Scientist: What is the target, and where does the binder sit?

Colleague: It is a bacterial DNA-directed DNA polymerase, or possibly one domain of it. The site spans several helices, a strand and nearby loops. Structures and outcomes alike are computed, with binding judged from modelled complexes rather than measured.

Scientist: The target sequence is: MRRQALALIEVAVVRDPGQGYELSLSYPSSGARALIPLCTFIEEWLRDLGAIVSGAGDRVFNFDERSHLQELVARTSIRGPEIVLALTEVEQARELARGNVNPQLIINGLVRNLRRRLIAT

The starting nanobody, numbered sequentially along its chain, is: QVQLQESGGGLVQPGGSLRLSCAASGRSVSDYHMSWFRQAPGKEREFVAVALVGGDITFYADSVQGRFTVSRDDAKNTVYLQMNSLKPEDTAVYYCAIGRYLLIGGDWDYWGQGTQVTVSA

Predicted complex (target, then binder):
């Protein structure tokens, strides 16, 4: 699930939603509460991006992916304040998952909200 | 050293179904995202579907949403594309691809040779 969480962030920040890409999710195996661990991994990746943006890239949790995360920051120009806002979106998605909201709606909404927060207007 | 081989293409009438398979050899696919692309004559190659690492999360192009289903069997090193309600505009060479990351240049690490799908009245 750790790598699935990274992929969701990658989709959010580099794919243009208008390029014919459907973000609808097929999540066949579990109810909404199975998304809670996914949210935890997304937060961990976002904290690692925050460490890189603040010049503390040697302190990332996901050390094996540090070079990839540095490239991601360079390509997207993500900034610290945007990461903080993105973390609030992840917490909202977790709360929806605890409330047993439709998991496809949760993930689709989360990816849209991560893009809105992380990508400069 | 990774080889991908698509199979299951052919000629089908509109409204028909086909199931494509793509078998990988030379490496386990368990750490890779597995995807399908297609290219119609005179057009650029376009994304169709992806099954993320772990297989629980999938994305589809708008043009195939609800008609196509991507799945993967990591024990068999294989990704599948179930294509239902086929239309003439689905006529293309279908390619499978695998990649460790979704963001690196949009380039996937390995590509298959393709299988022809033809939908004609």
């Amino acid at each position: 699930m750790r790598r699935q969480a990274l992929a969701l962030i990658e989709v959010a920040v580099v794919r243009d939603p208008g390029q014919g890409y459907e973000l609808s999710l097929s999540y066949p195996s579990s109810g909404a509460r199975a998304l809670i661990p996914l949210c935890t991994f997304i937060e961990e990746w976002l904290r690692d991006l925050g460490a890189i943006v603040s010049g503390a890239g040697d302190r990332v949790f996901n050390f094996d992916e540090r070079s990839h995360l540095q490239e991601l920051v360079a390509r997207t120009s993500i900034r610290g304040p945007e990461i903080v806002l993105a973390l609030t979106e992840v917490e909202q998605a977790r709360e929806l998952a605890r409330g047993n909201v439709n998991p496809q709606l949760i993930i689709n909404g989360l990816v849209r909200n991560l893009r809105r927060r992380l990508i400069a207007t | 050293q990774v080889q991908l081989q698509e199979s299951g293409g052919g000629l089908v009438q509109p409204g028909g179904s086909l199931r494509l398979s793509c078998a990988a050899s030379g490496r386990s696919v368990s750490d890779y995202h597995m995807s399908w692309f297609r290219q119609a004559p005179g057009k650029e190659r376009e994304f169709v579907a992806v099954a993320l690492v772990g297989g629980d999360i999938t994305f589809y192009a708008d043009s195939v949403q609800g008609r196509f289903t991507v799945s993967r069997d990591d024990a068999k090193n294989t990704v599948y594309l179930q294509m239902n309600s086929l239309k003439p505009e689905d006529t293309a060479v279908y390619y499978c691809a695998i990649g460790r990351y979704l963001l690196i240049g949009g380039d996937w690490d390995y590509w298959g040779q393709g299988t022809q799908v033809t939908v004609s009245a």

Binder G55 in CDR2 grazes target Q4, while Y101 in CDR3 rests against target L6, E65 and H68 and hydrogen-bonds to E65. Imagine a design with G55A and Y101T. How would its affinity compare?

Colleague: Far lower predicted affinity, with no reliable placement on the target. Threonine probably cannot match the ring's reach, though losing glycine's flexibility may also matter.

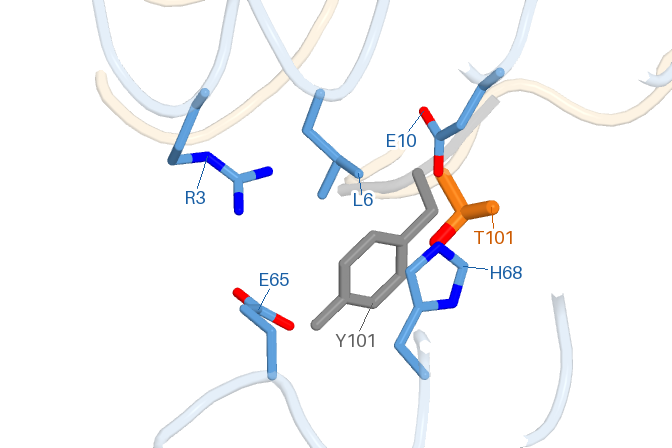
Y101T overlaid on the earlier pose near target L6, E65 and H68, with the old side chain gray, the new one orange and target residues blue. Throughout, dashed lines are the polar contacts of just the one model drawn; the text follows the consensus of the predictions, so the two can differ.

Scientist: Binder L52 lies against target A7, and G105 brushes target R75. What would you expect L52G and G105Q to do to binding?

Colleague: Probably weaken it greatly, as no convincing complex is predicted. Glycine may leave a nonpolar patch uncovered, but the two effects cannot be separated.

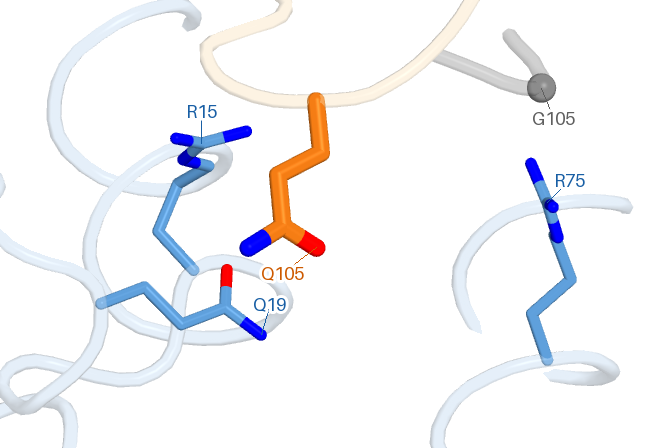
G105Q overlaid on the earlier pose, with target R15, Q19 and R75.

Scientist: Binder I57 contacts target L8, L25 and Y27, and F59 contacts target V11, L23 and L25. Weaker or stronger with I57V and F59L?

Colleague: Much weaker, by prediction, and the pose is uncertain. Shrinking both together may underfill this hydrophobic surface, which says little about either swap alone.

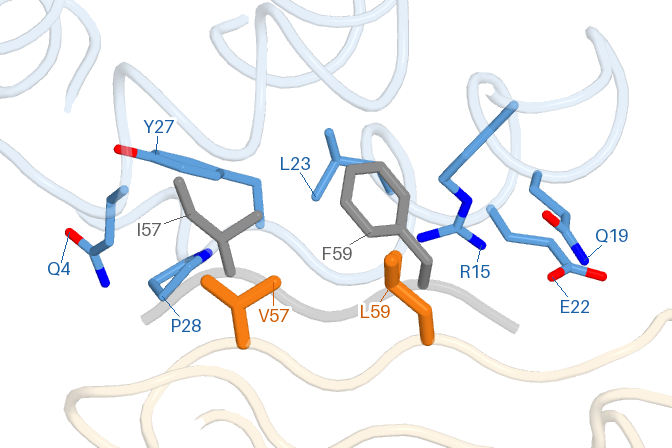
I57V and F59L, with target Q4, L23 and Y27.

Scientist: Binder G54 skims target Q4, D56 skims target Q4 and S26 through P28, and Y101 meets target L6, E65 and H68. Is the G54Y, D56M, Y101Q design worse than the running best?

Colleague: Yes, its predicted binding is far worse, without a dependable pose. Glutamine can hydrogen-bond but lacks tyrosine's flat packing face, one plausible cause.

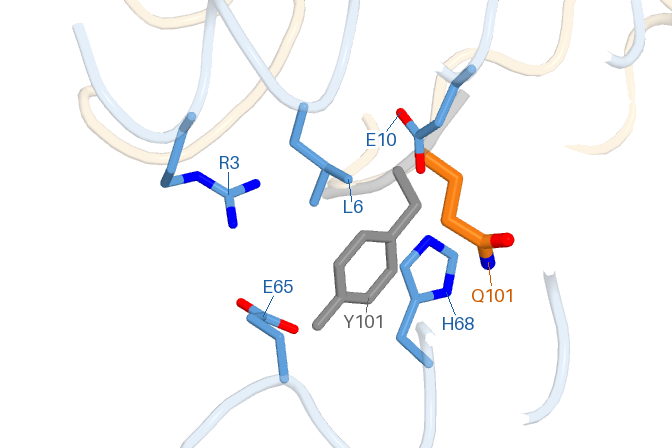
Y101Q overlaid on the earlier pose near target L6, E65 and H68.

Scientist: Binder V50 has no consistent contact, L103 leans on target H68, and I104 grazes target R75. True or false: V50L, L103V and I104F change binding very little.

Colleague: False; predicted binding improves, and this becomes the running best. L50 still lacks a steady partner, V103 lightly touches target E10, H68 and L72, and F104 settles against target R75 and T76. A ring against arginine could help, though no swap is isolated.

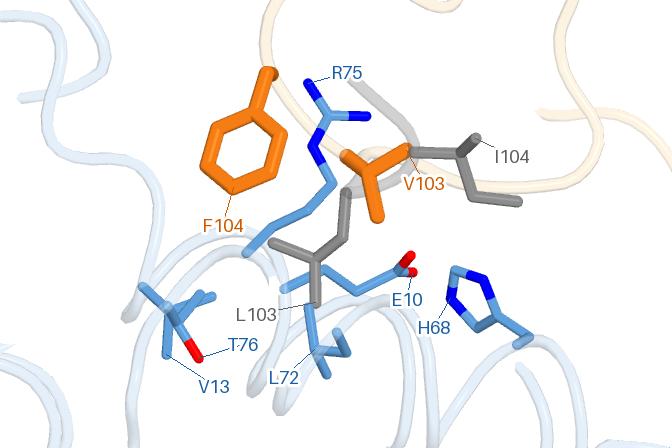
L103V and I104F near target H68, R75 and T76, with the old binder overlaid on the new pose.

Scientist: Binder R100 has a backbone hydrogen bond to target R3, despite their like charges. L102 contacts target A7 and E10, with a backbone hydrogen bond to E10. Imagine R100A with L102P. How would affinity compare?

Colleague: Far lower in the prediction, with no trustworthy pose. Proline has no amide hydrogen to donate to a carboxylate and may distort the loop; truncating arginine could also contribute.

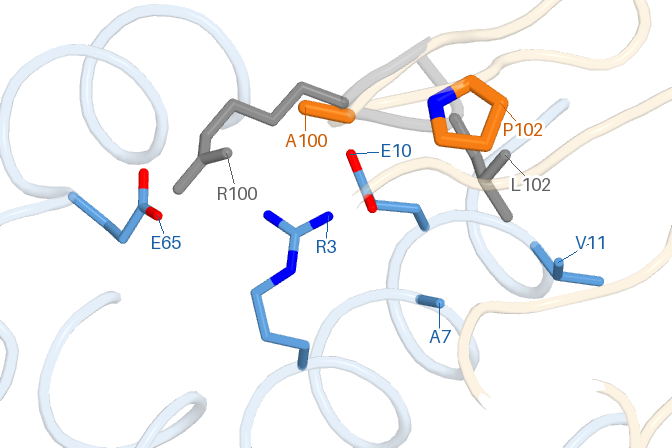
R100A and L102P overlaid on the earlier pose near target R3, A7 and E10.

Scientist: Binder L50 lacks steady contacts, I57 now meets target Q4, L25 and Y27, and F59 meets target L8, V11 and L23. What should L50V, I57K and F59L do to binding?

Colleague: They are expected to weaken it sharply, and no clear pose emerges. Lysine may bring an unpaired charge onto a largely nonpolar patch.

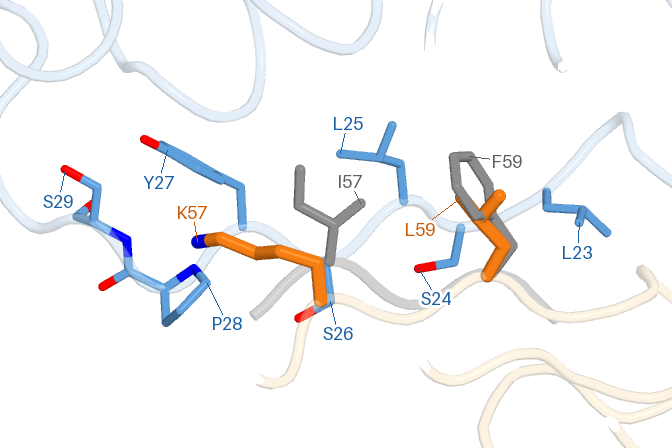
I57K and F59L overlaid on the earlier pose near target L23, L25 and Y27.

Scientist: Binder V53 has a backbone hydrogen bond to target Q4, and L102 sits against target A7 and E10. Weaker or stronger with V53L and L102M?

Colleague: Predicted to be much weaker, with the placement unresolved. Both swaps preserve hydrophobicity, so length or branching may matter at one or both positions.

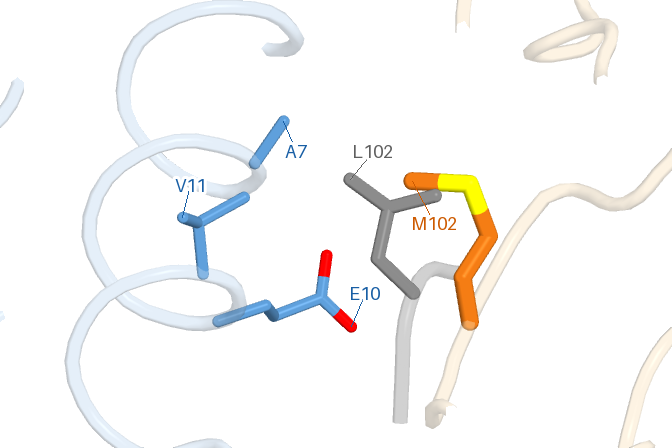
L102M overlaid on the earlier pose near target A7, E10 and V11.

Scientist: Binder F59 covers target L8, V11 and L23, and F104 covers target R75 and T76. Is the F59L, F104A design worse than the running best?

Colleague: No, it is predicted to bind better, and both swaps carry forward. L59 nestles against target V11, Y21 and L23, while A104 only brushes target R75, so the ring at 104 appears dispensable. Binder D56 and T58 gain backbone pairing with target S26 and S24, respectively. D56 also trades target P28 for Y27, while I57 loses target Y27 and Q65 loses target S24. The smaller leucine may let CDR2 align better with the target strand, though the credit could belong to either swap.

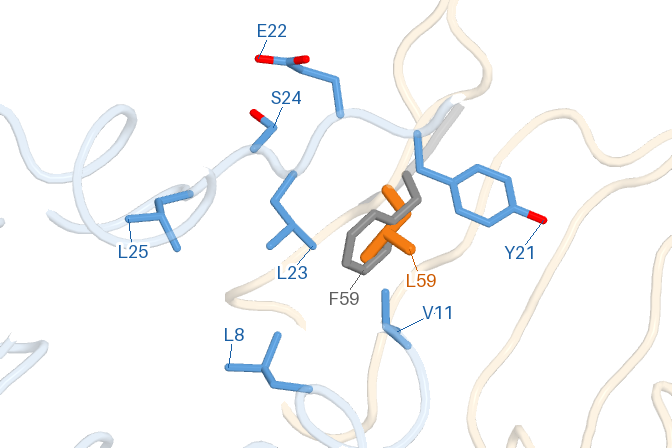
F59L among target L8, V11, Y21 and L23.

Scientist: Binder G55 skims target Q4 and S26, Y101 engages target E65 and H68, and L102 engages target A7 and E10. True or false: G55S, Y101H and L102F leave binding much the same.

Colleague: False; modelled binding deteriorates badly, leaving no credible pose. Histidine may fall short of target E65, or phenylalanine may crowd the helix.

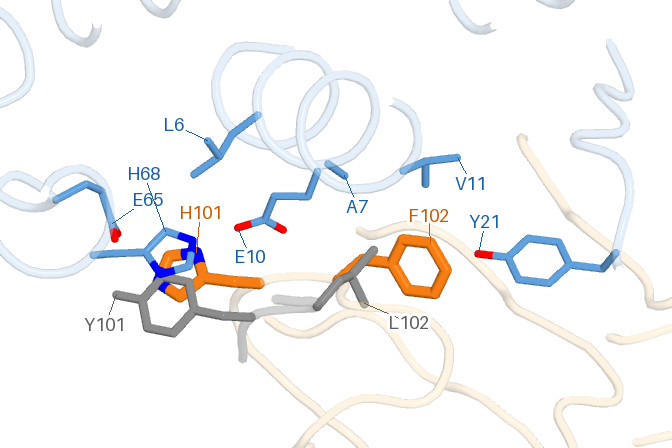
Y101H and L102F, with target A7, E10, E65 and H68.

Scientist: Binder L50 and G105 lack regular partners, and V103 grazes target E10, V14 and R75. Imagine L50V, V103F and G105F together. How would affinity compare?

Colleague: Far lower computed affinity. V50 and F105 make no steady contact, but F103 spreads over target V14, H68, E71, L72 and R75, with a backbone hydrogen bond to E10. Despite some gains elsewhere, binder D56 loses its pairing with target S26 and packing against Y27, and I57 loses target Q4. Bulk in CDR3 may pry CDR2 from the strand.

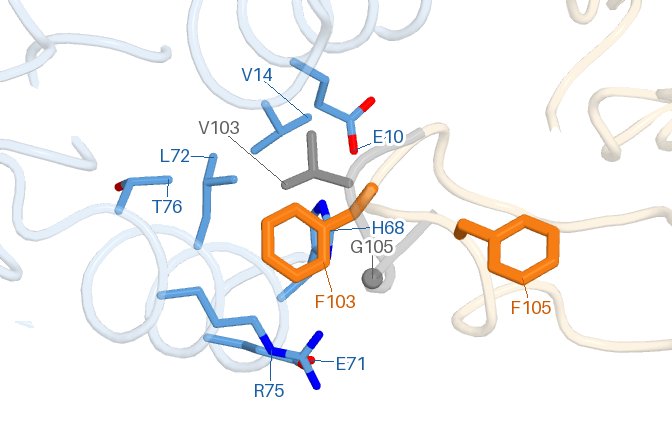
V103F and G105F, with target V14, H68, L72 and R75.

Scientist: Binder D56 pairs with target S26 and rests on Y27, while L102 rests on target A7 and E10. What do you expect from D56K and L102F?

Colleague: Much weaker predicted binding, without a settled pose. Crowding at 102 is again plausible, as is lysine disturbing the strand pairing.

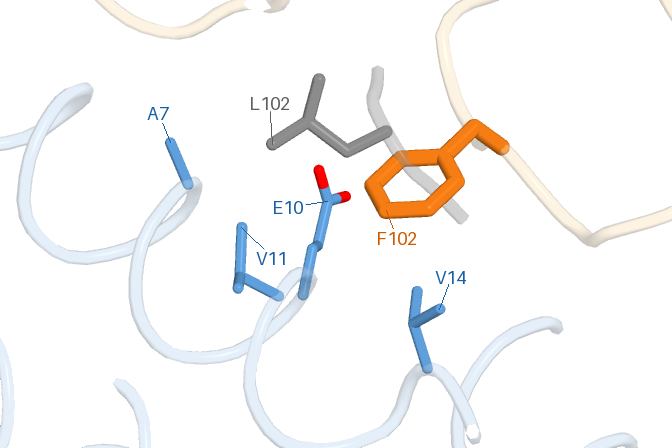
L102F, with target A7, E10, V11 and V14.

Scientist: Binder G54 and G55 brush target Q4, G55 also brushes target S26, and Y101 contacts target E65 and H68. Weaker or stronger with G54Y, G55R and Y101E?

Colleague: Far weaker as modelled, with no reliable arrangement. Glutamate probably repels target E65, and replacing both glycines may strain CDR2.

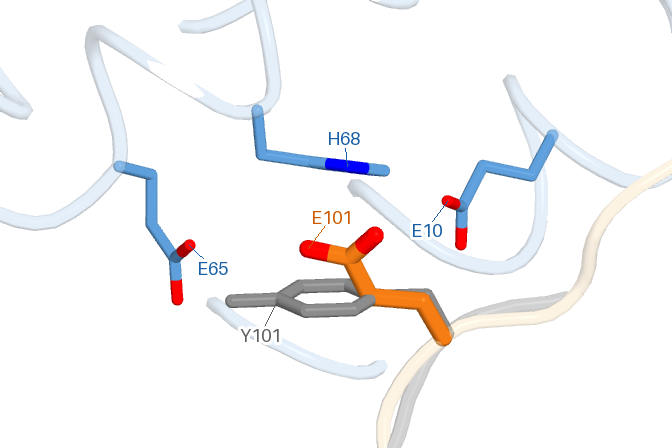
Y101E overlaid on the earlier pose near target E10, E65 and H68.

Scientist: Binder I57 touches target Q4, L8 and L25. R100 lies along target R3 and forms a salt bridge with target E65, while Y101 meets target E65 and H68. Is the I57L, R100H, Y101S design worse?

Colleague: Yes, predicted binding is far worse. L57 keeps target L8 and L25, H100 merely grazes target H68, and S101 contacts target H68, hydrogen-bonding to it and to E10. Losing both links to target E65 is a likely cost.

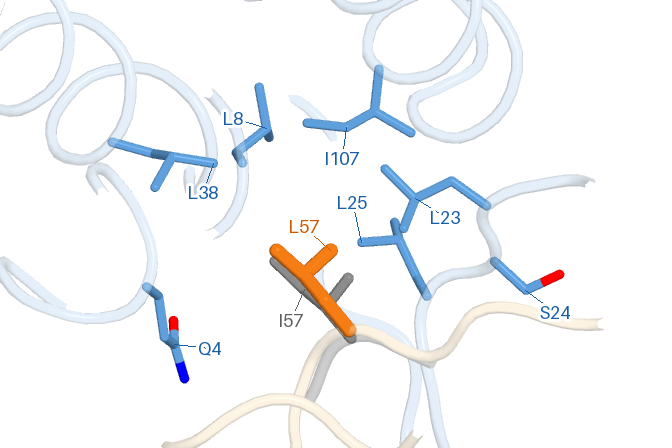
I57L near target Q4, L8 and L25.

Scientist: Binder D31 in CDR1 has a backbone hydrogen bond to target R3, and D56 holds target S26 and Y27. True or false: D31S and D56E hardly change binding.

Colleague: False; predicted binding falls steeply and the binder shifts. S31 only skims target R3, E56 has no steady contact, I57 loses target Q4 and L25, and L59 loses target Y21. Glutamate's extra length may upset the pairing, or serine may forfeit an attraction to target R3.

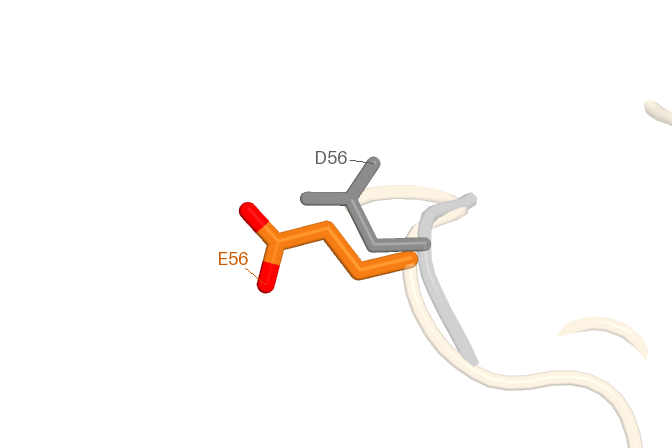
D56E with the old binder overlaid on the new pose, and no target residue near enough to draw.

Scientist: Which design is best overall?

Colleague: The one carrying V50L, F59L, L103V and I104A relative to the start. It is predicted to bind far better than the starting nanobody, with moderate confidence in its interface.

Its sequence is: QVQLQESGGGLVQPGGSLRLSCAASGRSVSDYHMSWFRQAPGKEREFVALALVGGDITLYADSVQGRFTVSRDDAKNTVYLQMNSLKPEDTAVYYCAIGRYLVAGGDWDYWGQGTQVTVSA

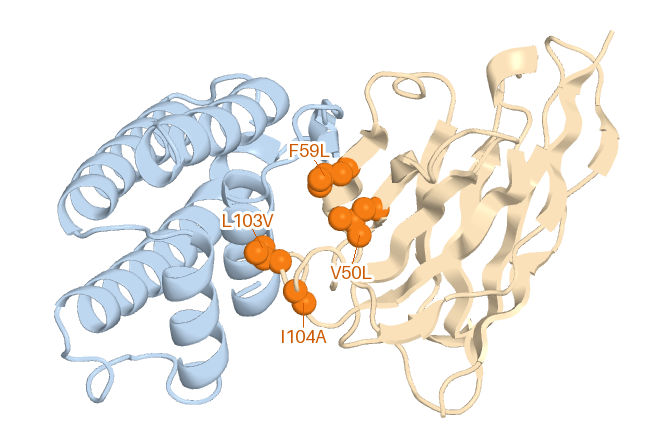
The final complex, with the target pale blue, the binder pale orange and the changed side chains as orange spheres.

Scientist: What does this target want from a binder?

Colleague: The predictions favor backbone pairing of binder D56, T58, Y60 and D62 with target S26, S24, E22 and G20. Alongside, the aliphatic binder residues L52, I57 and L59 cover nonpolar parts of the helix and strand. In CDR3, they favor a positive R100 and an aromatic, hydrogen-bonding Y101 facing target E65, with L102 against target A7 and its backbone bonded to target E10. Small side chains suffice at binder 103 and 104.

Because the swaps come in groups, the cautions are tentative: avoid charge at binder 57, added bulk at 103 and 105, and replacing D56, Y101, L102 or the CDR2 glycines. Extra packing appears to be a poor trade for lost strand pairing.